Student: The target is a predicted ATPase from Bordetella, possibly just one domain of it: MSARDEFRKALILLDHGKLGCGEDTLKKAIDMAKQESDPVSLVQALVCLGDLFCETGRPAKARPLLAEALDEQQSCEAQYDDLLAEEFGRARQLCGEQGWAVR

The starting binder is a nanobody, numbered sequentially rather than by an antibody scheme: QVQLQESGGGLVQPGGSLRLSCAASGSIDDFYLMGWYRQPPGKQREWVATISKEGETFYADSVKGRFAISRDNAKNTVYLQMNDLKPEDTAVYYCNARDIFQASWGQGTQVTVSS

Folding the sequences together gives this model.
């Protein structure tokens, strides 16, 4: 299974209210995206999990995930800025709400 | 897109209580998270509380033990019971309903805690 498939599975779990299972599946999708060198699935899963952590009172766990997603944007030199605009925008919004510096 | 309408805000003395309501319209309960945010005067909007589809609740540290979020599925309504209110709780309170990457927001209701 691909990281993309695992991310979609996580979204279905979250949509059904299975927050714990969805969280675990997002972590797996992140690991798979790194193994596959798939930056699109990586950013999607990082931002989704970071958002969940912020909205469930765990911002310290969100911080490294959101930072990694924004580092990925820099590494890709705008290649995915249009495709992932919502994800990058959300990551910056969450960091701003927490008072975290971002590039 | 679901419409959210907040009510129950007002002026209250420190130590007082308010109950905010957020009535959802135009949509069935497809949202995995609903919650409350607030924007204090001159500050950024900040997260307050979240309730999941299965009824699990989460709170910002600043409101734990004083605020309680709840839901009434029959009325498509989410509540925020706010007890022991303090001047720092003064803000516009916004209701939020989320699917994975989309959020619907209400227009906000003002809560003012003043001597």
């Amino acid at each position: 299974m691909s990281a993309r498939d695992e991310f979609r599975k996580a979204l279905i779990l979250l949509d059904h209210g299975k927050l714990g299972c969805g969280e675990d599946t997002l972590k797996k999708a992140i690991d798979m995206a790194k193994q596959e060198s798939d930056p699109v699935s990586l950013v999607q899963a990082l931002v989704c999990l970071g958002d969940l952590f912020c909205e469930t009172g765990r911002p310290a766990k969100a911080r490294p995930l959101l930072a990694e997603a924004l580092d990925e944007q820099q590494s890709c030199e705008a290649q995915y800025d249009d495709l992932l605009a919502e994800e990058f925008g959300r990551a910056r919004q969450l960091c701003g709400e927490q008072g975290w510096a971002v590039r | 897109q679901v419409q959210l309408q907040e009510s129950g805000g007002g002026l209250v003395q420190p130590g007082g209580s308010l109950r905010l309501s957020c009535a959802a319209s135009g949509s069935i309960d497809d949202f995995y998270l609903m919650g409350w945010y607030r924007q204090p005067p001159g500050k950024q909007r900040e997260w307050v509380a979240t309730i999941s589809k299965e009824g699990e609740t989460f709170y910002a540290d600043s409101v734990k033990g004083r605020f309680a979020i709840s839901r009434d599925n029959a009325k498509n309504t989410v509540y925020l019971q706010m007890n022991d209110l303090k001047p720092e709780d003064t803000a516009v309170y916004y209701c939020n309903a989320r699917d994975i990457f989309q959020a619907s927001w209400g227009q906000g209701t003002q809560v003012t805690v003043s001597s």

How does it sit?

Tutor: Every structure, and every gain, loss or tie we discuss, is computed rather than measured. The nanobody lies across a mostly helical surface. In CDR1, Tyr32 rests on target Leu14 and Leu19. In CDR2, Lys53 hydrogen-bonds to the target's Asp15 backbone, and Phe58 covers target Leu19 and Thr56. In CDR3, Arg98 forms salt bridges with target Asp51 and Glu55, close to the like-charged Arg90. Framework Tyr37 and Trp47 also meet Glu55.

Student: That is our template, the best design so far. What about Lys53→Gly with Phe58→Ile, replacing the Asp15 bond partner and the ring over Leu19 and Thr56?

Tutor: The predicted effect is strongly negative. No reliable binding arrangement emerges. Lost packing may be responsible, but the edits cannot be separated.

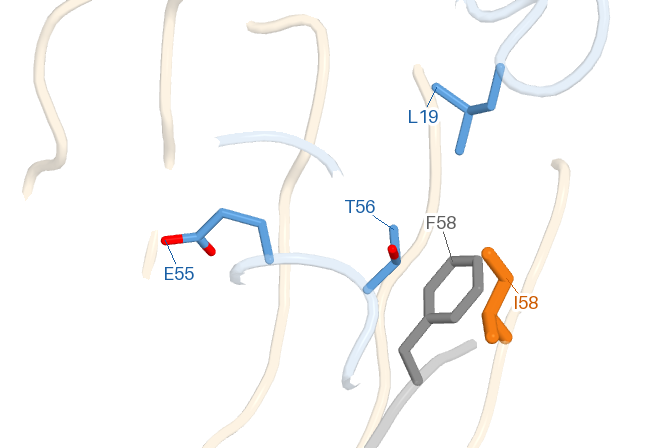
Phe58→Ile near target Leu19, Glu55 and Thr56, with the old side chain gray, the new orange and the target blue. These views use one predicted model apiece and draw its polar contacts as dashes; the discussion ignores those that don't recur across predictions.

Student: Next come Ser52→Asn and Glu54→Lys in CDR2. The serine grazes target Leu19; the glutamate touches target Gly17 and pairs with Lys18.

Tutor: This is predicted to bind worse. Asn52 settles against Leu19, but Tyr32 leaves it and the Lys18 salt bridge goes. Placing a positive charge near Lys18 may contribute.

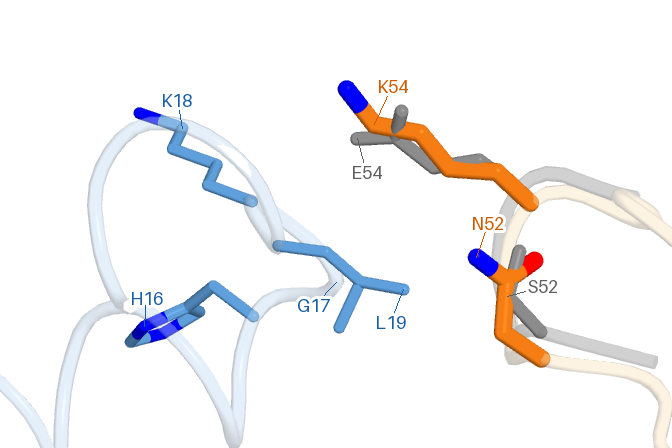
Glu54→Lys and Ser52→Asn beside target Gly17, Lys18 and Leu19.

Student: And Arg98→Lys, at the Asp51 and Glu55 salt bridges, with Ala103→Ser, where there is no steady contact?

Tutor: The pair is predicted to be beneficial and becomes the template. Lys98 bridges to Asp51 and lies against Glu55, while binder Ile100 gains target Asp15. Perhaps the smaller charged tip fits this acidic patch better, though Ser103 could contribute.

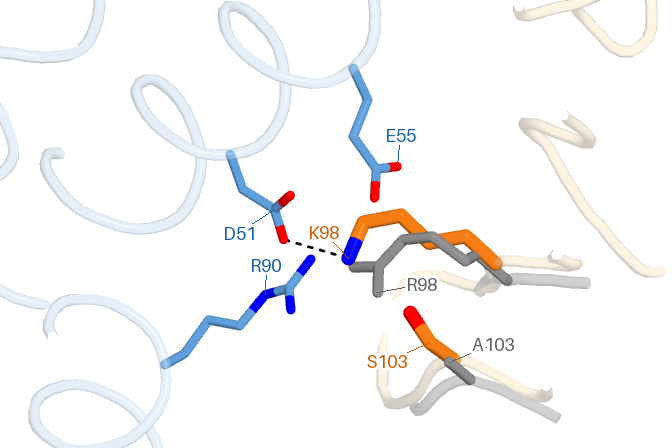
Arg98→Lys and Ala103→Ser, with target Asp51, Glu55 and Arg90.

Student: Suppose Phe58→Ala accompanies Lys98→Arg, changing the contacts with Leu19, Thr56 and that acidic patch.

Tutor: That is expected to hurt badly, leaving no dependable pose. The starting design docks with arginine, so I suspect the missing ring.

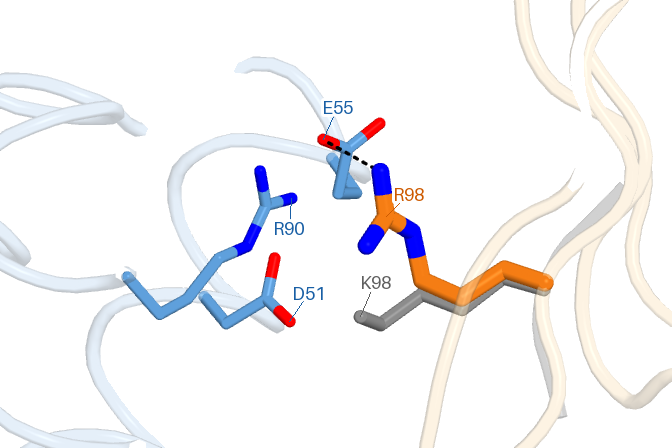
Lys98→Arg near target Asp51, Glu55 and Arg90.

Student: What of Ser52→Gly and Ser103→Asn? The first serine now rests on Leu19; the second has no lasting partner.

Tutor: The result is superior by the score, so both enter the template. Gly52 gives up Leu19, and Asn103 brushes target Glu55 and Arg90. Such faint contacts hardly explain the gain.

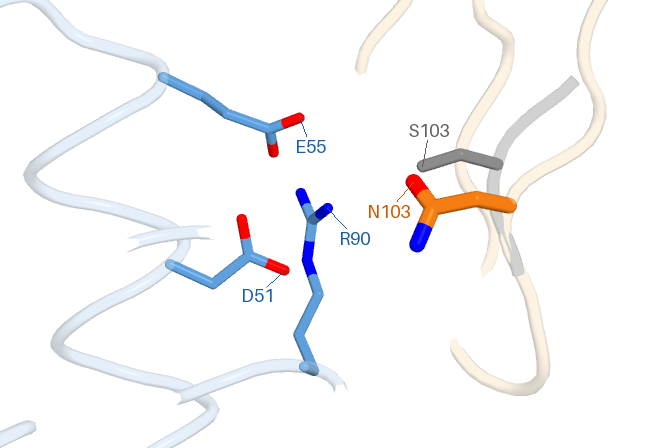
Ser103→Asn near target Asp51, Glu55 and Arg90.

Student: This round has Tyr32→Val, where the ring meets Leu14, and Lys53→Gln, at the Asp15 backbone bond.

Tutor: It is predicted to bind far worse, without a trustworthy pose. Valine may be too short to reach Leu14, although neither edit is isolated.

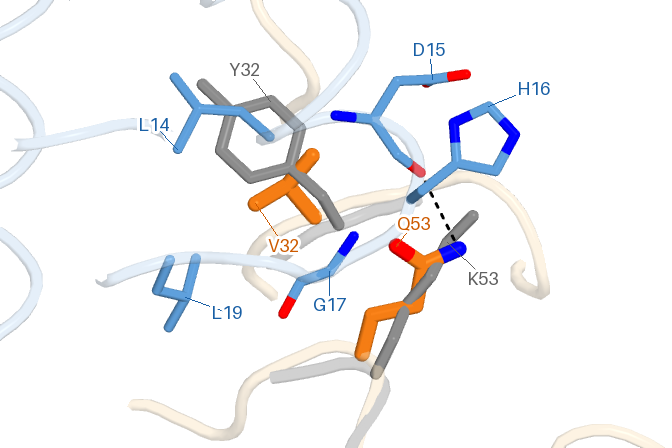
Lys53→Gln and Tyr32→Val around target Leu14, Asp15 and Gly17.

Student: How about Asp30→Arg, Tyr32→Trp and Phe58→Tyr? The old residues skim Asp15, touch Leu14, and cover Leu19 and Thr56, respectively.

Tutor: The predicted effect is negative. Arg30 and Trp32 keep those contacts, but Tyr58 holds only Thr56. Losing greasy contact with Leu19 is one plausible cost.

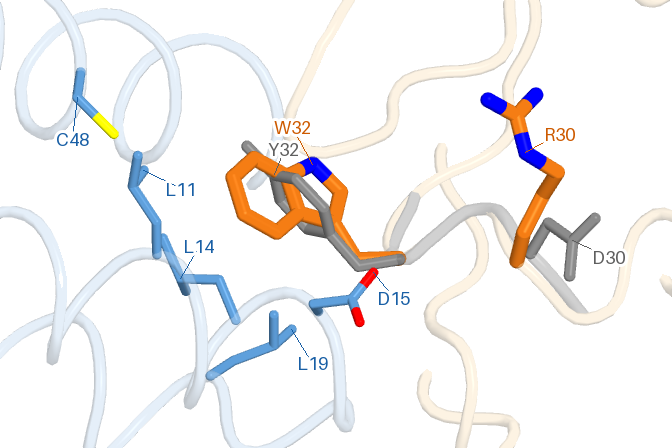
Tyr32→Trp and Asp30→Arg near target Leu11, Leu14 and Asp15.

Student: Now Gly52→Asn, Lys98→Arg and Gln102→Ser. Only the lysine has steady partners, Asp51 and Glu55.

Tutor: Together they are predicted to be strongly deleterious. Arg98 keeps the salt bridges, and Asn52 touches Leu19 while binder Leu33 loses it. Asparagine may be displacing a better hydrophobic partner.

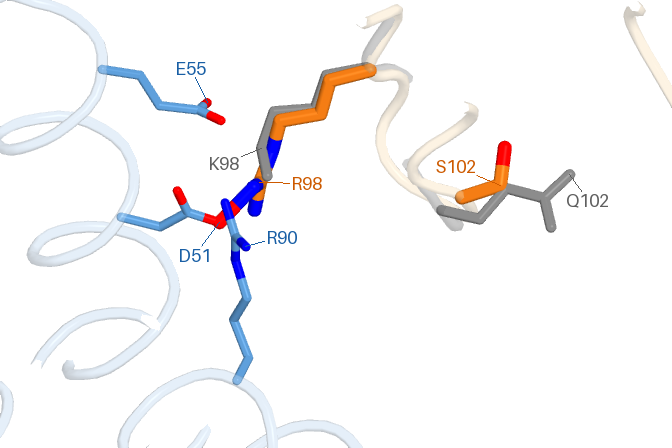
Lys98→Arg and Gln102→Ser, with target Asp51, Glu55 and Arg90.

Student: What about Gly52→Ser, Glu54→Leu and Gln102→Gly? The glutamate pairs with Lys18; the others hold nothing steadily.

Tutor: These are expected to help, and the template takes all three. Leu54 lies on Gly17, Tyr32 gains Asp15, and Tyr37 hydrogen-bonds to target Arg90. The Lys18 salt bridge seems dispensable. Leucine may suit the exposed backbone at glycine, but the credit is shared.

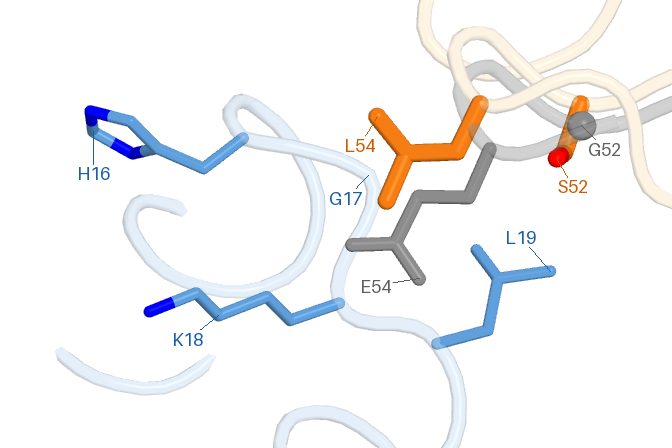
Glu54→Leu and Gly52→Ser beside target Gly17, Lys18 and Leu19.

Student: Then Asp29→Phe, Asp99→Arg and Asn103→Ser. Neither aspartate has a steady contact, and the asparagine skims Asp51 and Arg90.

Tutor: The variant is far inferior by the score. None of the new side chains engages the target, and Tyr37 loses its Arg90 bond. Altered loop shape or charge might act indirectly.

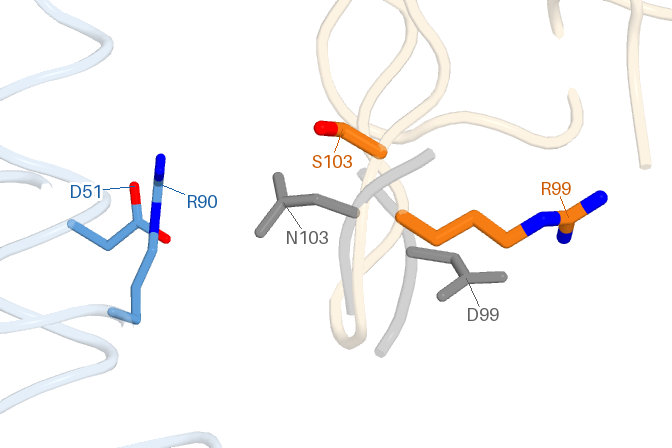
Asn103→Ser and Asp99→Arg, with target Asp51 and Arg90.

Student: And Tyr32→Lys with Asn96→Tyr? Tyr32 lies on Leu14 and Asp15, while Asn96 grazes Glu55.

Tutor: They are predicted to bind worse. Tyr96 hydrogen-bonds to Glu55, but Lys32 retains only Leu14. Framework Tyr37 loses Arg90, and both it and Arg45 leave target Glu97, perhaps pushed aside by the bulkier residue 96.

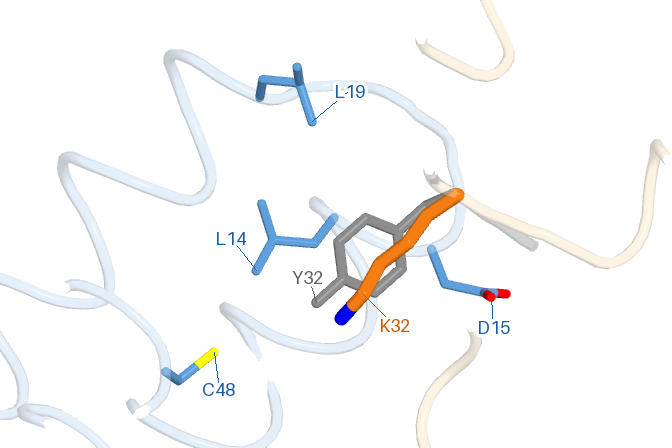
Tyr32→Lys near target Leu14, Asp15 and Leu19.

Student: Consider Phe58→Ser, Lys98→Pro and Asn103→Arg, changing the Leu19 cover, the acidic-patch bridges and a light touch on Arg90.

Tutor: The predicted effect is sharply negative, and no convincing pose remains. Removing both an aromatic surface and a complementary charge probably costs too much.

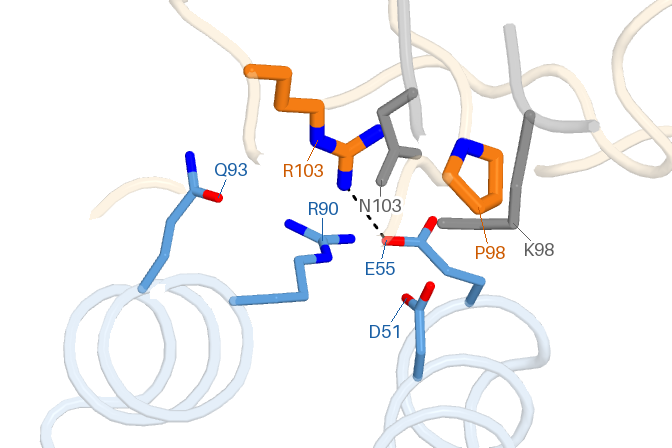
Lys98→Pro and Asn103→Arg around target Asp51, Glu55 and Arg90.

Student: What about Leu54→Asp, on Gly17, with Lys98→Arg, between Asp51 and Glu55?

Tutor: That is expected to hurt greatly. Both positions keep their partners, though binder Arg45 stops resting on Glu97. The contacts say little about so large a drop.

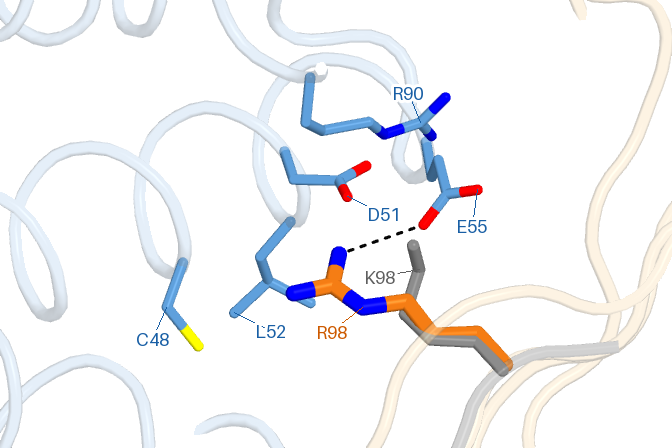
Lys98→Arg among target Asp51, Glu55 and Arg90.

Student: Next are Gly55→Asp, at a binder position without steady contact, and Ile100→Pro, against target Leu11 and Asp15.

Tutor: The pair is predicted to be neutral, and the template stays. Asp55 finds no partner, while Pro100 keeps Leu11 and Asp15, suggesting that a compact nonpolar ring suffices there.

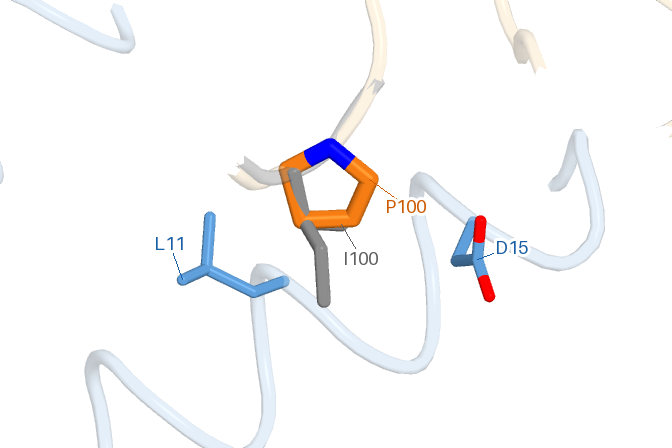
Ile100→Pro against target Leu11 and Asp15.

Student: And Leu54→Lys, Lys98→Arg and Gly102→Gln? The leucine meets Gly17, the lysine the acidic pair, and the glycine nothing steadily.

Tutor: They are predicted to be highly deleterious. Gly17 contact and the salt bridges survive, but Tyr37 loses its Arg90 bond and its packing on Glu55 and Glu97. Every return to Arg98 so far fares badly, implicating it, though always alongside other edits.

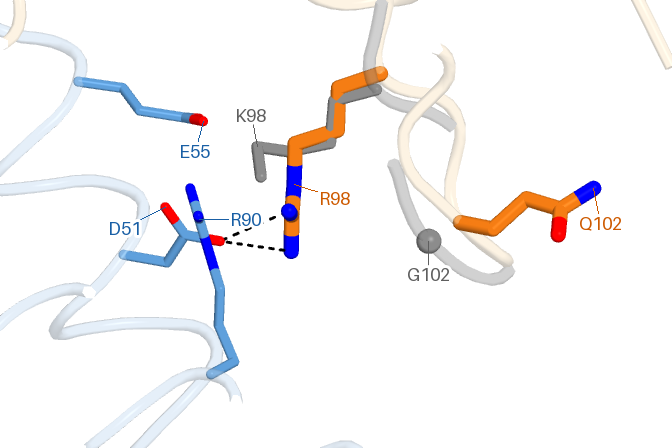
Lys98→Arg and Gly102→Gln, with target Asp51, Glu55 and Arg90.

Student: What if Phe58→Gly and Lys98→Ser replace the ring on Leu19 and Thr56 and the charge facing Asp51 and Glu55?

Tutor: The design is predicted to bind much worse, with no credible docking. Presumably such small residues can replace neither the packing nor the salt bridges.

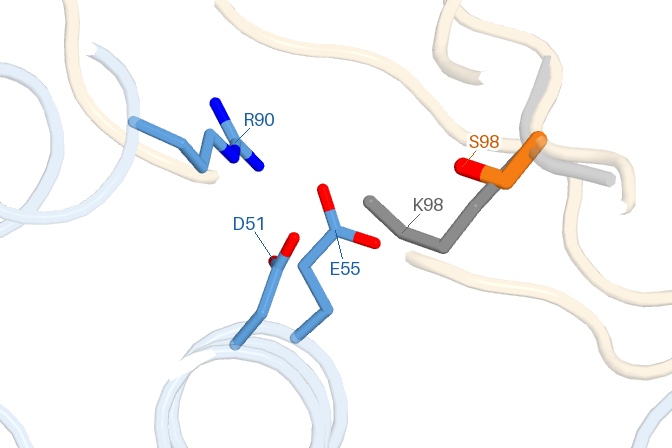
Lys98→Ser, laid onto the earlier design's pose, near target Asp51, Glu55 and Arg90.

Student: How about Lys53→Ser, at the Asp15 backbone bond, with Phe101→Gln, where the ring just brushes target Glu86?

Tutor: They come out about level by the score, so the template is unchanged. Ser53 skims target His16 and Gly17, and Gln101 has no steady partner. Apparently neither old contact is essential.

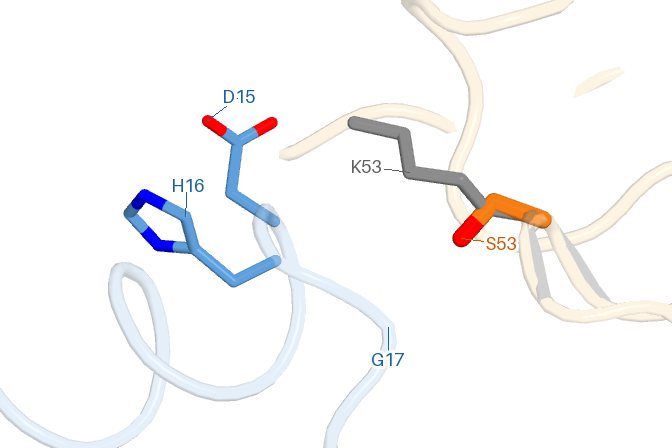
Lys53→Ser beside target Asp15, His16 and Gly17.

Student: Then Tyr32→Trp, Asn96→Arg and Ile100→Ser. The old residues touch Leu14 and Asp15, graze Glu55, and rest on Leu11 and Asp15, respectively.

Tutor: The predicted effect is heavily negative. Trp32 adds target Leu11 and Cys48, and Arg96 bridges to Glu55. However, Ser100 lets go, and the framework loses its Arg90 bond and Glu97 packing. Those losses may outweigh the additions.

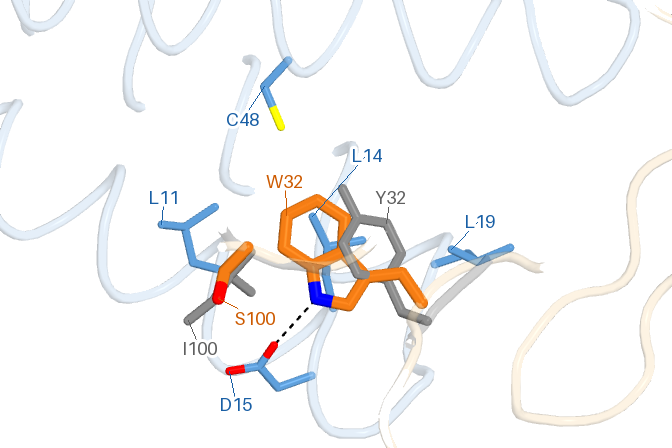
Tyr32→Trp and Ile100→Ser around target Leu11, Leu14, Asp15 and Cys48.

Student: Which design is best overall?

Tutor: The template from round nine, predicted to bind far better than the start, with a confidently modelled interface. It carries Glu54→Leu, Arg98→Lys, Gln102→Gly and Ala103→Asn: QVQLQESGGGLVQPGGSLRLSCAASGSIDDFYLMGWYRQPPGKQREWVATISKLGETFYADSVKGRFAISRDNAKNTVYLQMNDLKPEDTAVYYCNAKDIFGNSWGQGTQVTVSS

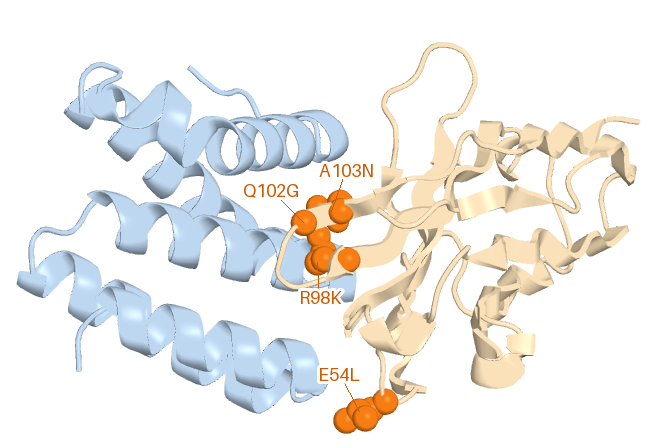
The whole final complex, with the target pale blue, the binder pale orange and side chains differing from the start as orange spheres.

Student: So what does this target want?

Tutor: The predictions favor a positive charge at binder position 98, preferably lysine, facing target Asp51 and Glu55. They favor Phe58 over Leu19 and Thr56, Tyr32 on Leu14, Leu54 on Gly17, and a nonpolar residue at 100 against Leu11. The framework contributes too: Tyr37, Trp47 and Arg45 cover the target's Glu55, Arg90 and Glu97 region. Positions 53, 55 and 101 look more forgiving.

Since edits always come in groups, the cautions are inferences: avoid losing the ring at 58, restoring Arg98, putting lysine at 54 or enlarging 96. Extra contacts do not pay off in the models when the framework's hold is lost.